# Fitting a two-helix minibinder to a glycoside hydrolase

The site on this glycoside hydrolase family 108 protein from Motilimonas posed a problem of mixed chemistry. Its largely helical surface placed leucines, alanines and aromatic rings beside arginines, carboxylates and glutamines. A binder had to cover the nonpolar parts without stranding polar groups away from water or a partner. Every structure and outcome described here was computed, and none was measured.

The target sequence, possibly one domain of the protein: MNKDLLLNYHPAFQAAMLWLGPIEGGYVNDPDDPGGETQFGISKRAYPNLDIANLTQAQAVRIYHRDYWKAAYCHELPDALAIVMFDAAVNHGVSIAKLILQNALKVKPDGKIGPITLAAARQTDTAQLVSAYLLRRGRRYARIVAKRQRSQKYLEGWFNRLDLLLPFTWQYL

The starting 65-residue minibinder: MDLVEEAFDNFDFNYRVLLKQLRRNARRGNRKEKRKARKSFLRLMRILFIFVSIVIEADLRRRRR

Backbone model:
Amino acid sequence: MNKDLLLNYHPAFQAAMLWLGPIEGGYVNDPDDPGGETQFGISKRAYPNLDIANLTQAQAVRIYHRDYWKAAYCHELPDALAIVMFDAAVNHGVSIAKLILQNALKVKPDGKIGPITLAAARQTDTAQLVSAYLLRRGRRYARIVAKRQRSQKYLEGWFNRLDLLLPFTWQYL
Amino acid sequence: MDLVEEAFDNFDFNYRVLLKQLRRNARRGNRKEKRKARKSFLRLMRILFIFVSIVIEADLRRRRR
């Protein structure tokens, strides 16, 4: 990834982008894939009006910052938590990432990151909240598999990611 | 919040789901499918144990501060 593209962004966003590594995904156009063209992890299905084949790395960084980092309110969270929140937003969706945060904080899980949720996040020890967030994420995986047995094939990858992500965030406490 | 208790609850919840799936596969699979299901179960249990262990160890270090 061209790291110079990240220099003007908050250090936590830089760390999260390097951790996630979406720019390493490259261009793929599998006609059997319902998502369609994909470059840098950004798909035609998600962005039907975007010229995926000609998407630049700089454009991709702007999309991740606008539609994931800011949309999930990562810019309002302590660094280690912001990284975990961003990872969840990209891998599972912004709405899901917000619900996991609210569940971990034990505030109303309405999916709306307002003053009550932000105050609770800032008043909770960040290391504890990061661990609580990832435990709630892991519990969600079990619920997915309980509803849809076929999803069991993803559990190994999902938990392997949590095992790596948690210690990674310790650098940003 | 009691992170140690939550970590054990997380392990237990995932364990019960995986065991239920293993029992289903044992009823319906041939010998090869049953062996694959058992191997997958054991691999997932190890990964879950690692996750819970990292959470617990991190929490114990925090308490000592």
């Amino acid at each position: 990834m061209n790291k110079d593209l990240l220099l003007n962004y908050h250090p936590a966003f830089q760390a999260a982008m390097l951790w996630l590594g979406p720019i390493e995904g490259g261009y793929v156009n599998d006609p059997d894939d319902p998502g369609g063209e994909t470059q840098f992890g950004i798909s035609k299905r998600a962005y039907p009006n975007l010229d995926i084949a000609n998407l630049t790395q700089a454009q991709a960084v702007r999309i991740y910052h606008r539609d994931y980092w800011k949309a999930a309110y990562c810019h309002e969270l302590p660094d280690a938590l912001a990284i975990v929140m961003f990872d969840a937003a990209v891998n599972h969706g912004v709405s899901i990432a917000k619900l996991i945060l609210q569940n971990a904080l034990k505030v109303k899980p309405d999916g709306k990151i307002g003053p009550i949720t932000l105050a609770a996040a800032r008043q909770t020890d960040t290391a504890q909240l990061v661990s609580a967030y990832l435990l709630r994420r892991g519990r969600r995986y079990a619920r997915i598999v309980a509803k849809r047995q076929r999803s069991q094939k993803y559990l190994e990858g999902w938990f392997n990611r949590l095992d790596l992500l948690l210690p990674f965030t310790w650098q940003y406490l | 919040m009691d992170l140690v208790e939550e970590a054990f609850d997380n392990f237990d919840f995932n364990y019960r789901v995986l065991l239920k799936q293993l029992r289903r596969n044992a009823r319906r699979g041939n010998r090869k499918e049953k062996r694959k299901a058992r191997k997958s179960f054991l691999r997932l249990m190890r990964i879950l144990f690692i996750f819970v262990s990292i959470v617990i160890e991190a929490d114990l270090r925090r308490r000592r501060r």

The binder began with both helices against the target. Helix 1 ran from target Q128 past L135 and A142 to Q149, and helix 2 returned across E156, F159 and W170. Each variant was made from, and compared with, the best design so far, called the parent. Edits always refer to the binder.

## F13Y

F13Y ranked far worse than the starting design. Binder F13 had lain against target R139, A142 and R143, where an aromatic ring can cover the aliphatic stems of arginines. Tyrosine added only a hydroxyl, yet the model could no longer place the binder reliably. The old contacts did not explain so large an effect.

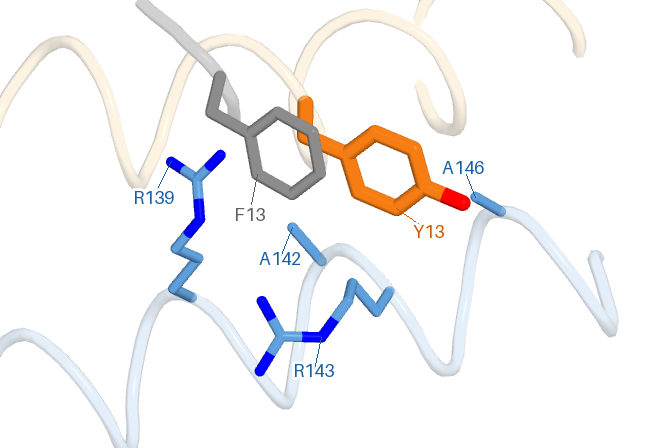
F13Y overlaid on the parent's pose near target R139, A142 and R143, with the old side chain gray, the new one orange and target residues blue. Here and below, any dashes link polar atoms that lie close in one sampled model; some don't hold up in repeat predictions, and the text doesn't count them.

## N14Y, R24N and V55L

The calculation strongly disfavored N14Y, R24N and V55L together. In the binder, N14 had sat against target A142 and F159, V55 had met target L135, and R24 had only grazed target Q149. Two closely seated side chains grew, so crowding was plausible, but with no dependable pose the edits could not be judged separately.

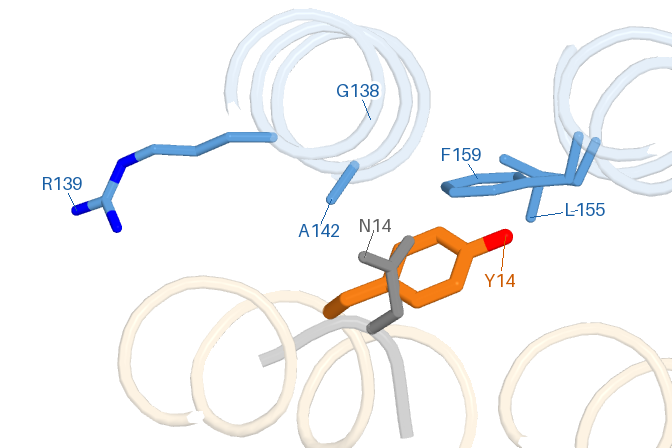
N14Y beside target G138, R139, A142, L155 and F159.

## E6D, A7V and I50K

With E6D, A7V and I50K, the binder was much less likely to bind, by the model. Binder E6 had formed salt bridges with target K106 and R136, and aspartate kept the charge with less reach. Valine added a branch where A7 met target L135, while lysine put a positive charge where I50 met target D163. The placement became uncertain, and no single cause stood out.

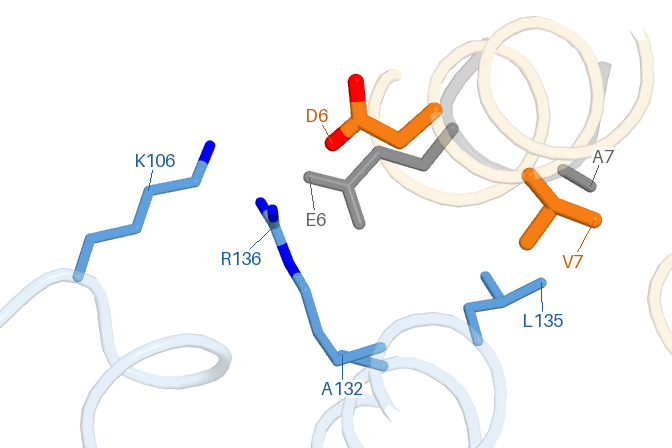
E6D and A7V superimposed on the parent's pose, with target K106, A132, L135 and R136.

## V17T

V17T ranked worse. Binder V17 had rested on a nonpolar patch of target A142, V145 and A146. Threonine has nearly the same shape but trades a methyl for a hydroxyl, for which those side chains offer no partner. That mismatch may have been the cost, although the variant gave no trustworthy geometry to confirm it.

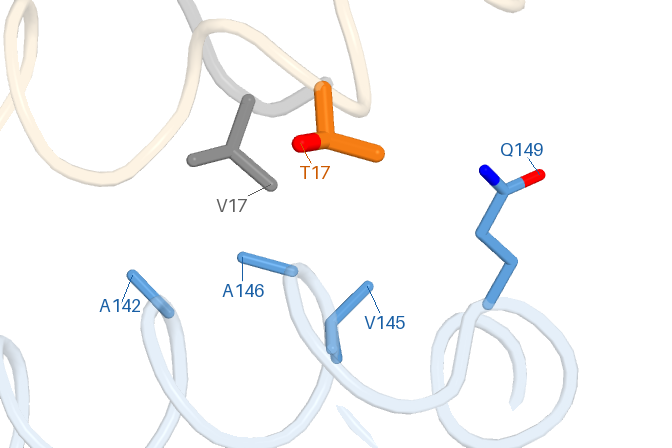
V17T with target A142, V145, A146 and Q149.

## M1A, L3P and I54M

M1A, L3P and I54M were jointly predicted to weaken binding greatly. Binder M1 and L3 had covered target Q128 and A132, with L3 also reaching S131, and binder I54 had lain against target D163, L166 and W170. Alanine removed surface, proline constrained the start of helix 1, and methionine added flexibility. Any of these could have contributed to the unsettled pose.

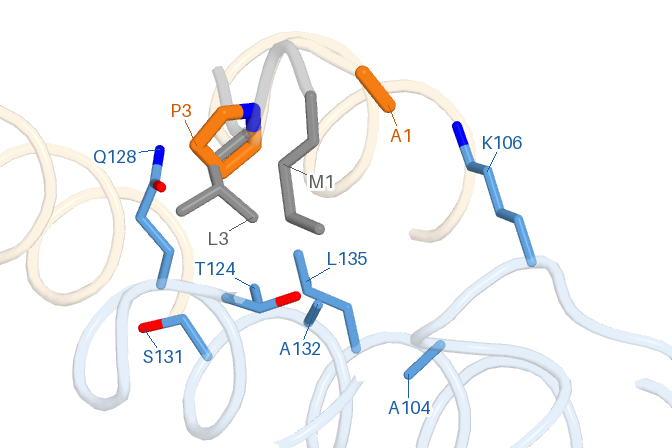
L3P and M1A laid onto the parent's pose near target Q128, S131, A132 and L135.

## F51I

F51I ranked far below the parent. The ring of binder F51 had occupied a hydrophobic hollow lined by target L134, L135, F159 and L162, and the residue also made a backbone hydrogen bond with target D163. Isoleucine is shorter and branches near the backbone, so it probably could not fill that space. No clear docking remained.

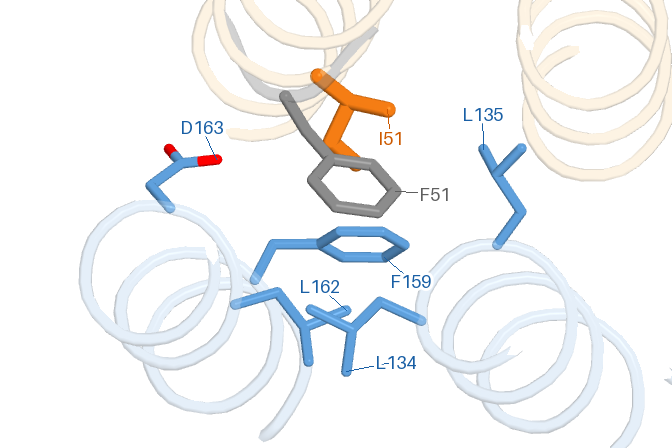
F51I overlaid on the parent's pose among target L134, L135, F159, L162 and D163.

## L3E, R43A and L48F

The combination of L3E, R43A and L48F was heavily disfavored. Glutamate brought charge to where binder L3 had covered target Q128, S131 and A132. Alanine removed the salt bridge from binder R43 to target E156, and phenylalanine added bulk against target F159. Each was a possible liability, but the model found no convincing arrangement in which to examine them.

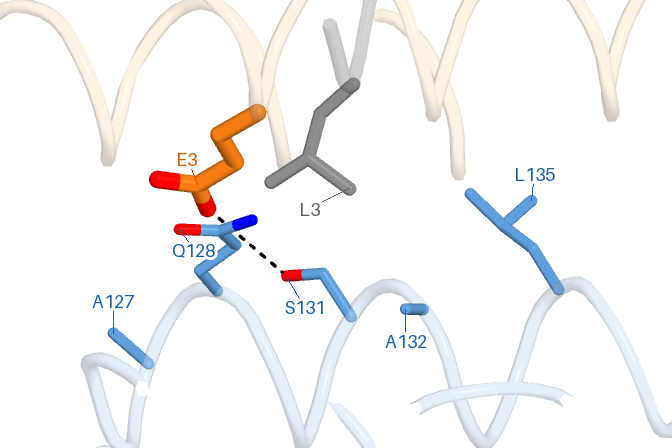
L3E beside target Q128, S131, A132 and L135.

## V17I, R24S and R62P

V17I, R24S and R62P made binding much less likely, by the model. Isoleucine enlarged the side chain facing target A142, V145 and A146, and serine shortened one that had just reached target Q149. Binder R62 had leaned on target Q128, and proline there could have disturbed the end of helix 2. The pose was unreliable and the cause unresolved.

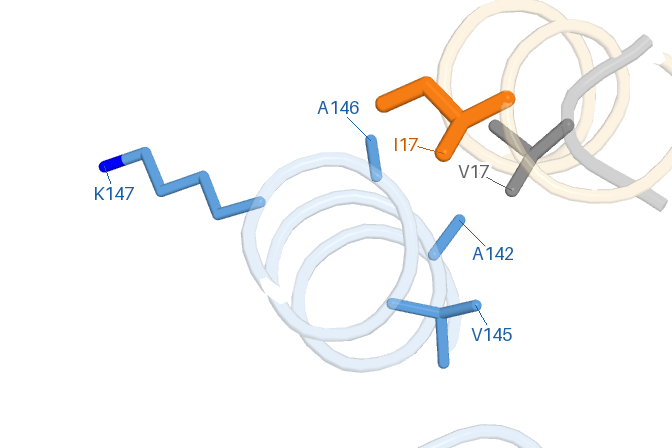
V17I superimposed on the parent's pose, with target A142, V145, A146 and K147.

## D9E

D9E was predicted to weaken binding. Binder D9 had only brushed target R139, and a longer acid might have been expected to reach that arginine more easily. Instead the binder's position became uncertain, which so marginal a contact did not explain.

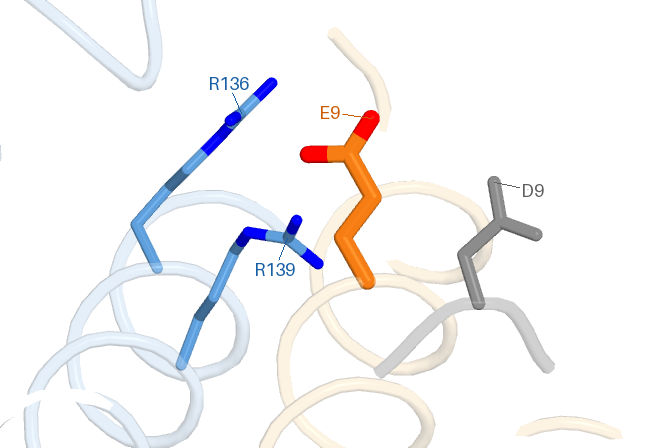
D9E laid onto the parent's pose near target R136 and R139.

## R43Q, L48F and I54L

A variant carrying R43Q, L48F and I54L ranked worse. Glutamine could still hydrogen-bond but could not replace the ionic pairing of binder R43 with target E156. The other edits reshaped hydrophobic contacts, L48F at target F159 and I54L at target L166 and W170. Again no pose was secure. L48F and loss of the arginine had now appeared together twice, leaving their effects entangled.

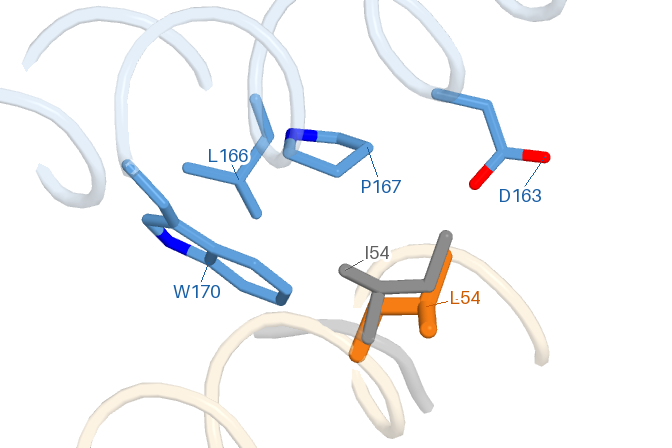
I54L with target D163, L166, P167 and W170.

## F13L, N25T and S40E

The calculation sharply disfavored F13L, N25T and S40E. Leucine took away the flat ring against target R139, A142 and R143, and threonine replaced the amide that had hydrogen-bonded to target Q149. Binder S40, at the fringe near target Q152, became larger and charged. Without a credible complex, the loss could not be apportioned.

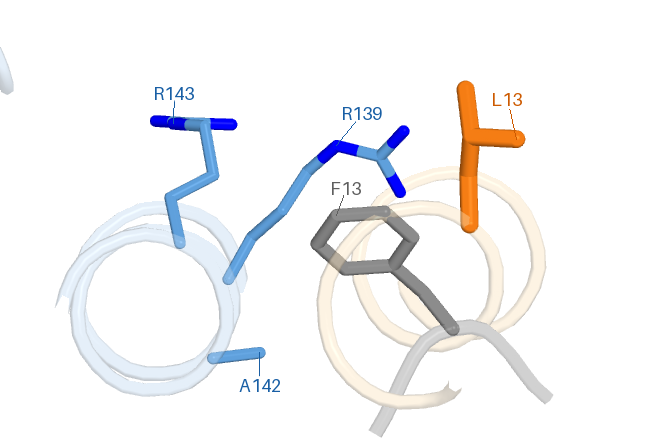
F13L overlaid on the parent's pose beside target R139, A142 and R143.

## V17I

V17I on its own ranked far worse, and its placement was uncertain. It added just one carbon against target A142, V145 and A146, which suggested little spare room there. Taken with V17T, it implied that this parent needed both the size and the nonpolar character of valine. It could also have accounted for the earlier result with R24S and R62P.

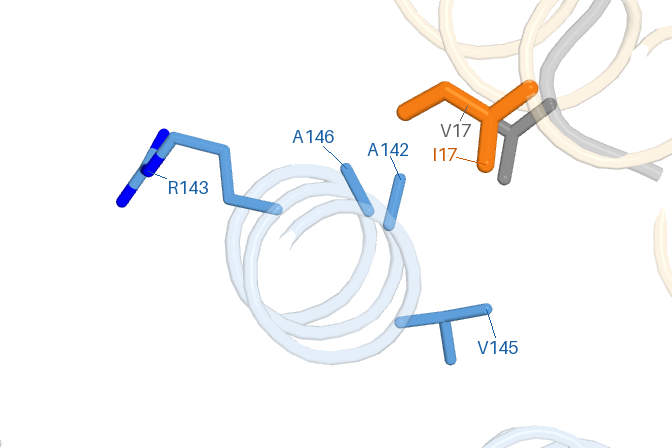
V17I with target A142, R143, V145 and A146.

## N14W, L18T and F51Y

Together, N14W, L18T and F51Y were predicted to weaken binding substantially. Tryptophan put a very large ring where binder N14 met target A142 and F159, and threonine shortened the contact of L18 with target Q152. Tyrosine brought a hydroxyl to the hollow around target L134 and L162. Crowding or a buried polar group might have been responsible, but the model settled on no pose.

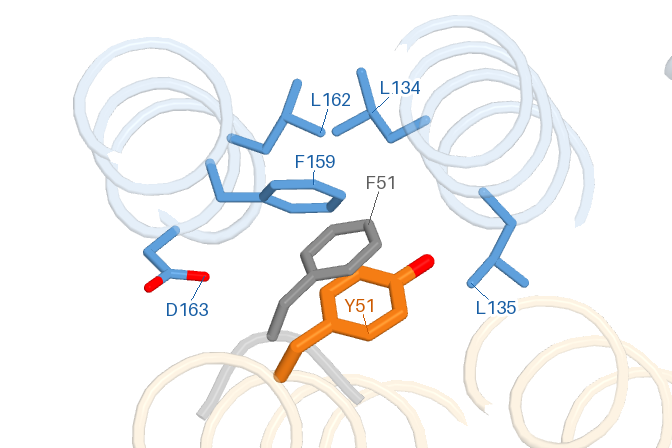
F51Y superimposed on the parent's pose among target L134, L135, F159, L162 and D163.

## N14I

N14I ranked far better and became the new parent. Asparagine had held a polar amide against target A142 and F159. Isoleucine kept those neighbors and also contacted target G138 and R139. Because glycine has no side chain, it leaves a shallow dip on a helix, and a compact hydrophobe probably suited that dip better than an amide or the large rings tried in combination earlier.

The whole pose shifted as well. Binder N10 gained a hydrogen bond to target R139, and binder E6 settled against target K106. Binder M1 left target Q128 and A132 for L105, and binder L3 lost target S131. Some of the benefit may have come from this reseating.

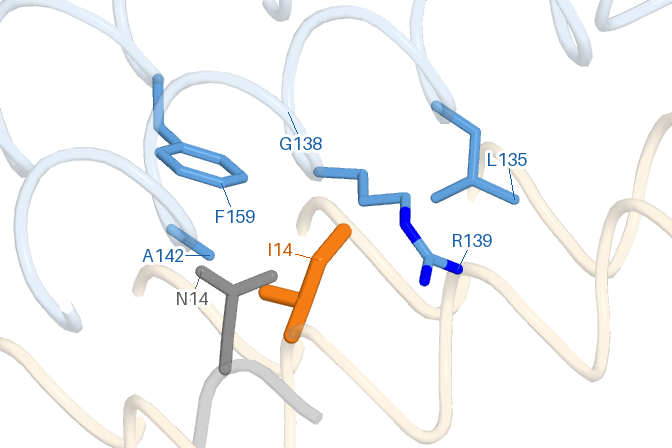
N14I among target L135, G138, R139, A142 and F159.

## F51K

F51K was strongly disfavored relative to the new parent. In the shifted pose, binder F51 had nestled among target L134, L135, L162 and L166, with a backbone hydrogen bond to target S131. Lysine offered a thin, charged chain to this leucine-lined hollow, presumably a poor exchange for the ring, and the binder no longer had a well-defined position.

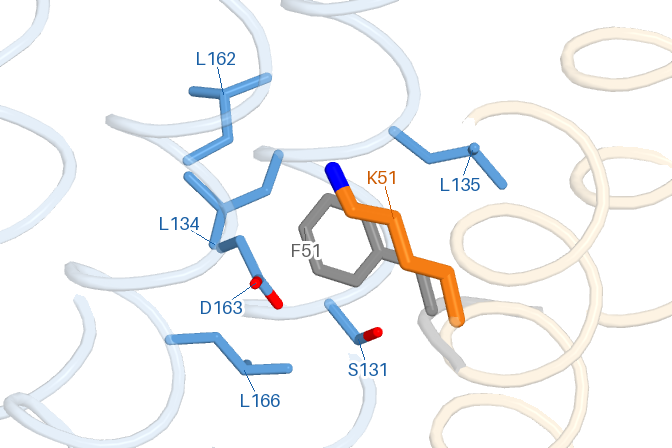
F51K laid onto the parent's pose, with target S131, L134, L135, L162 and L166.

## M1W, S40Y and F51L

M1W, S40Y and F51L left the binder far less likely to bind, by the model. Binder M1 had contacted target L105 and T124, whereas tryptophan only skimmed K106. Binder Y40 leaned on target E156, which serine had hardly reached, while binder L44 lost that contact. Binder L51 still met target S131, L134, L135 and L166, but lost L162 and the backbone hydrogen bond. An underfilled hollow would agree with F51I, though this variant did not isolate it.

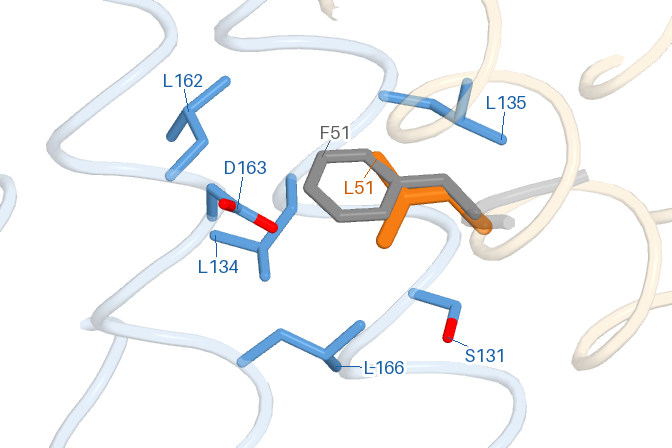
F51L among target S131, L134, L135, L162 and L166.

## R43L

R43L ranked far worse. Binder R43 had made a salt bridge with target E156 and a hydrogen bond with target N160. Leucine could supply neither and kept no consistent contact, and the binder adopted a different pose. The arginine therefore seemed to help position helix 2, consistent with the combinations containing R43A and R43Q.

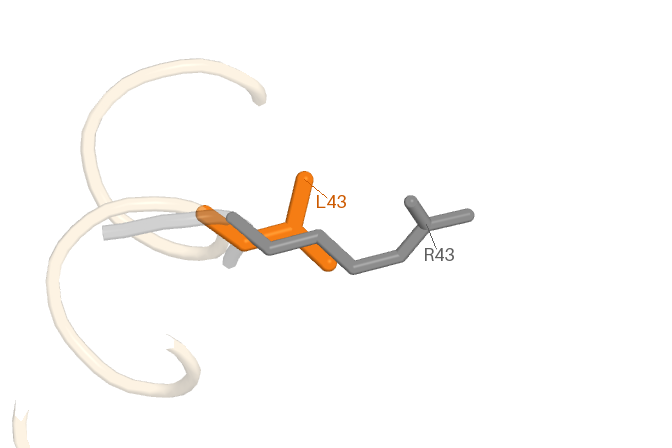
R43L with the old binder laid onto the new pose, where no target residue is close enough to be drawn.

## E6K, L48M and A58N

The calculation placed E6K, L48M and A58N far behind the parent. Binder E6 had touched target A104 and formed salt bridges with target K106 and R136, while L48 had met target F159 and A58 target Q128. The binder docked differently, and none of the new side chains held a lasting contact. Repulsion from the charge reversal was the most obvious suspect, but it was not tested alone.

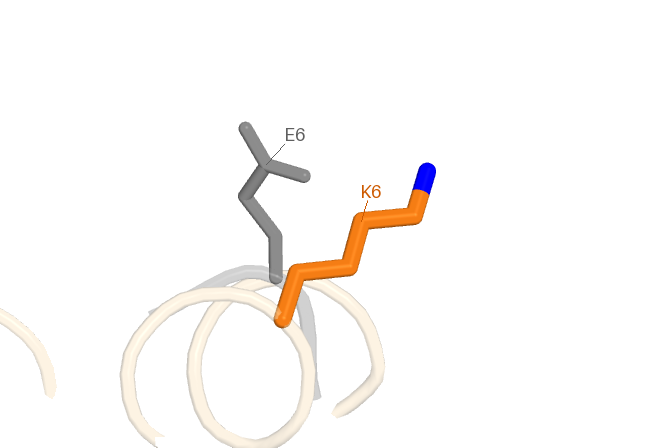
E6K with the old binder overlaid on the new pose and no target residue near enough to show.

## N10D, F13Y and L44I

N10D, F13Y and L44I were together predicted to strengthen binding, and all were carried forward. Binder N10 had contacted target L135 and hydrogen-bonded to R139. Aspartate stayed against L135 and formed salt bridges with both target R136 and R139. Binder I44 kept target E156 and F159 and added L155, and binder R43 gained a salt bridge with target D163.

Binder Y13 retained the phenylalanine's contacts with target R139, A142 and R143. An edit that had been heavily disfavored alone was thus tolerated alongside I14, D10 and I44, so its effect apparently depended on context. The new charge pairing was an attractive explanation for the gain, but no edit could be credited separately.

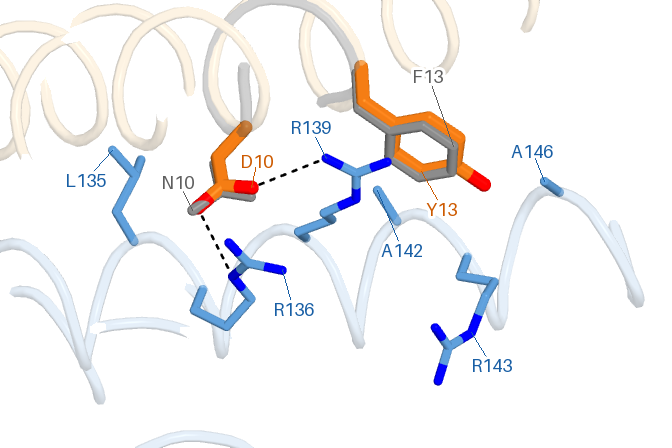
N10D and F13Y beside target L135, R136, R139, A142 and R143.

## The resulting design

The best design overall carried N10D, F13Y, N14I and L44I. It ranked far better than the start, and its interface was predicted with confidence.

Its sequence: MDLVEEAFDDFDYIYRVLLKQLRRNARRGNRKEKRKARKSFLRIMRILFIFVSIVIEADLRRRRR

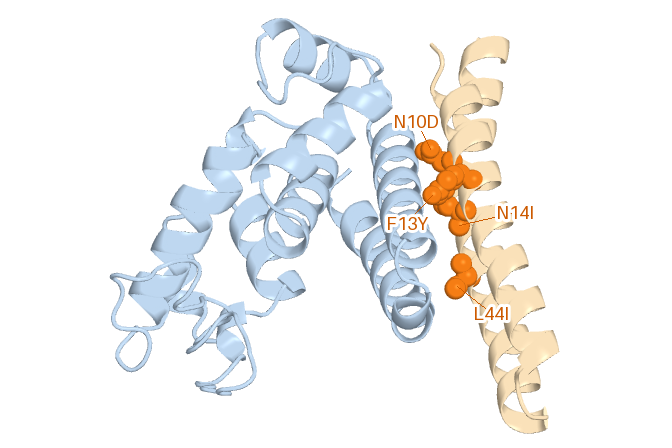
The whole final complex, with the target pale blue, the binder pale orange and side chains that differ from the start as orange spheres.

## What this target wants from a binder

The predictions favored a closely fitted nonpolar center. Binder position 14 was best served by a compact hydrophobe against target G138, R139 and A142, with isoleucine giving the largest gain. Position 51 favored phenylalanine in the hollow of target L134, L135, L162 and L166, and position 17 favored valine over target A142 and A146. Binder I44, I47 and L48 covered target F159, while an aromatic ring at position 13 lay along target R139 and R143.

Around that center, the calculation favored complementary charge. Acids at binder positions 6 and 10 faced target K106, R136 and R139, and arginine at position 43 engaged target E156, N160 and D163.

The predictions argued against a smaller or charged residue at position 51, a larger or more polar one at 17, and loss of the arginine at 43. Large rings at 14 and a positive charge at 6 also looked unfavorable, though they were tried only in combination. Even conservative edits could unsettle the modelled pose, and F13Y showed that a verdict reached in one parent need not hold in another.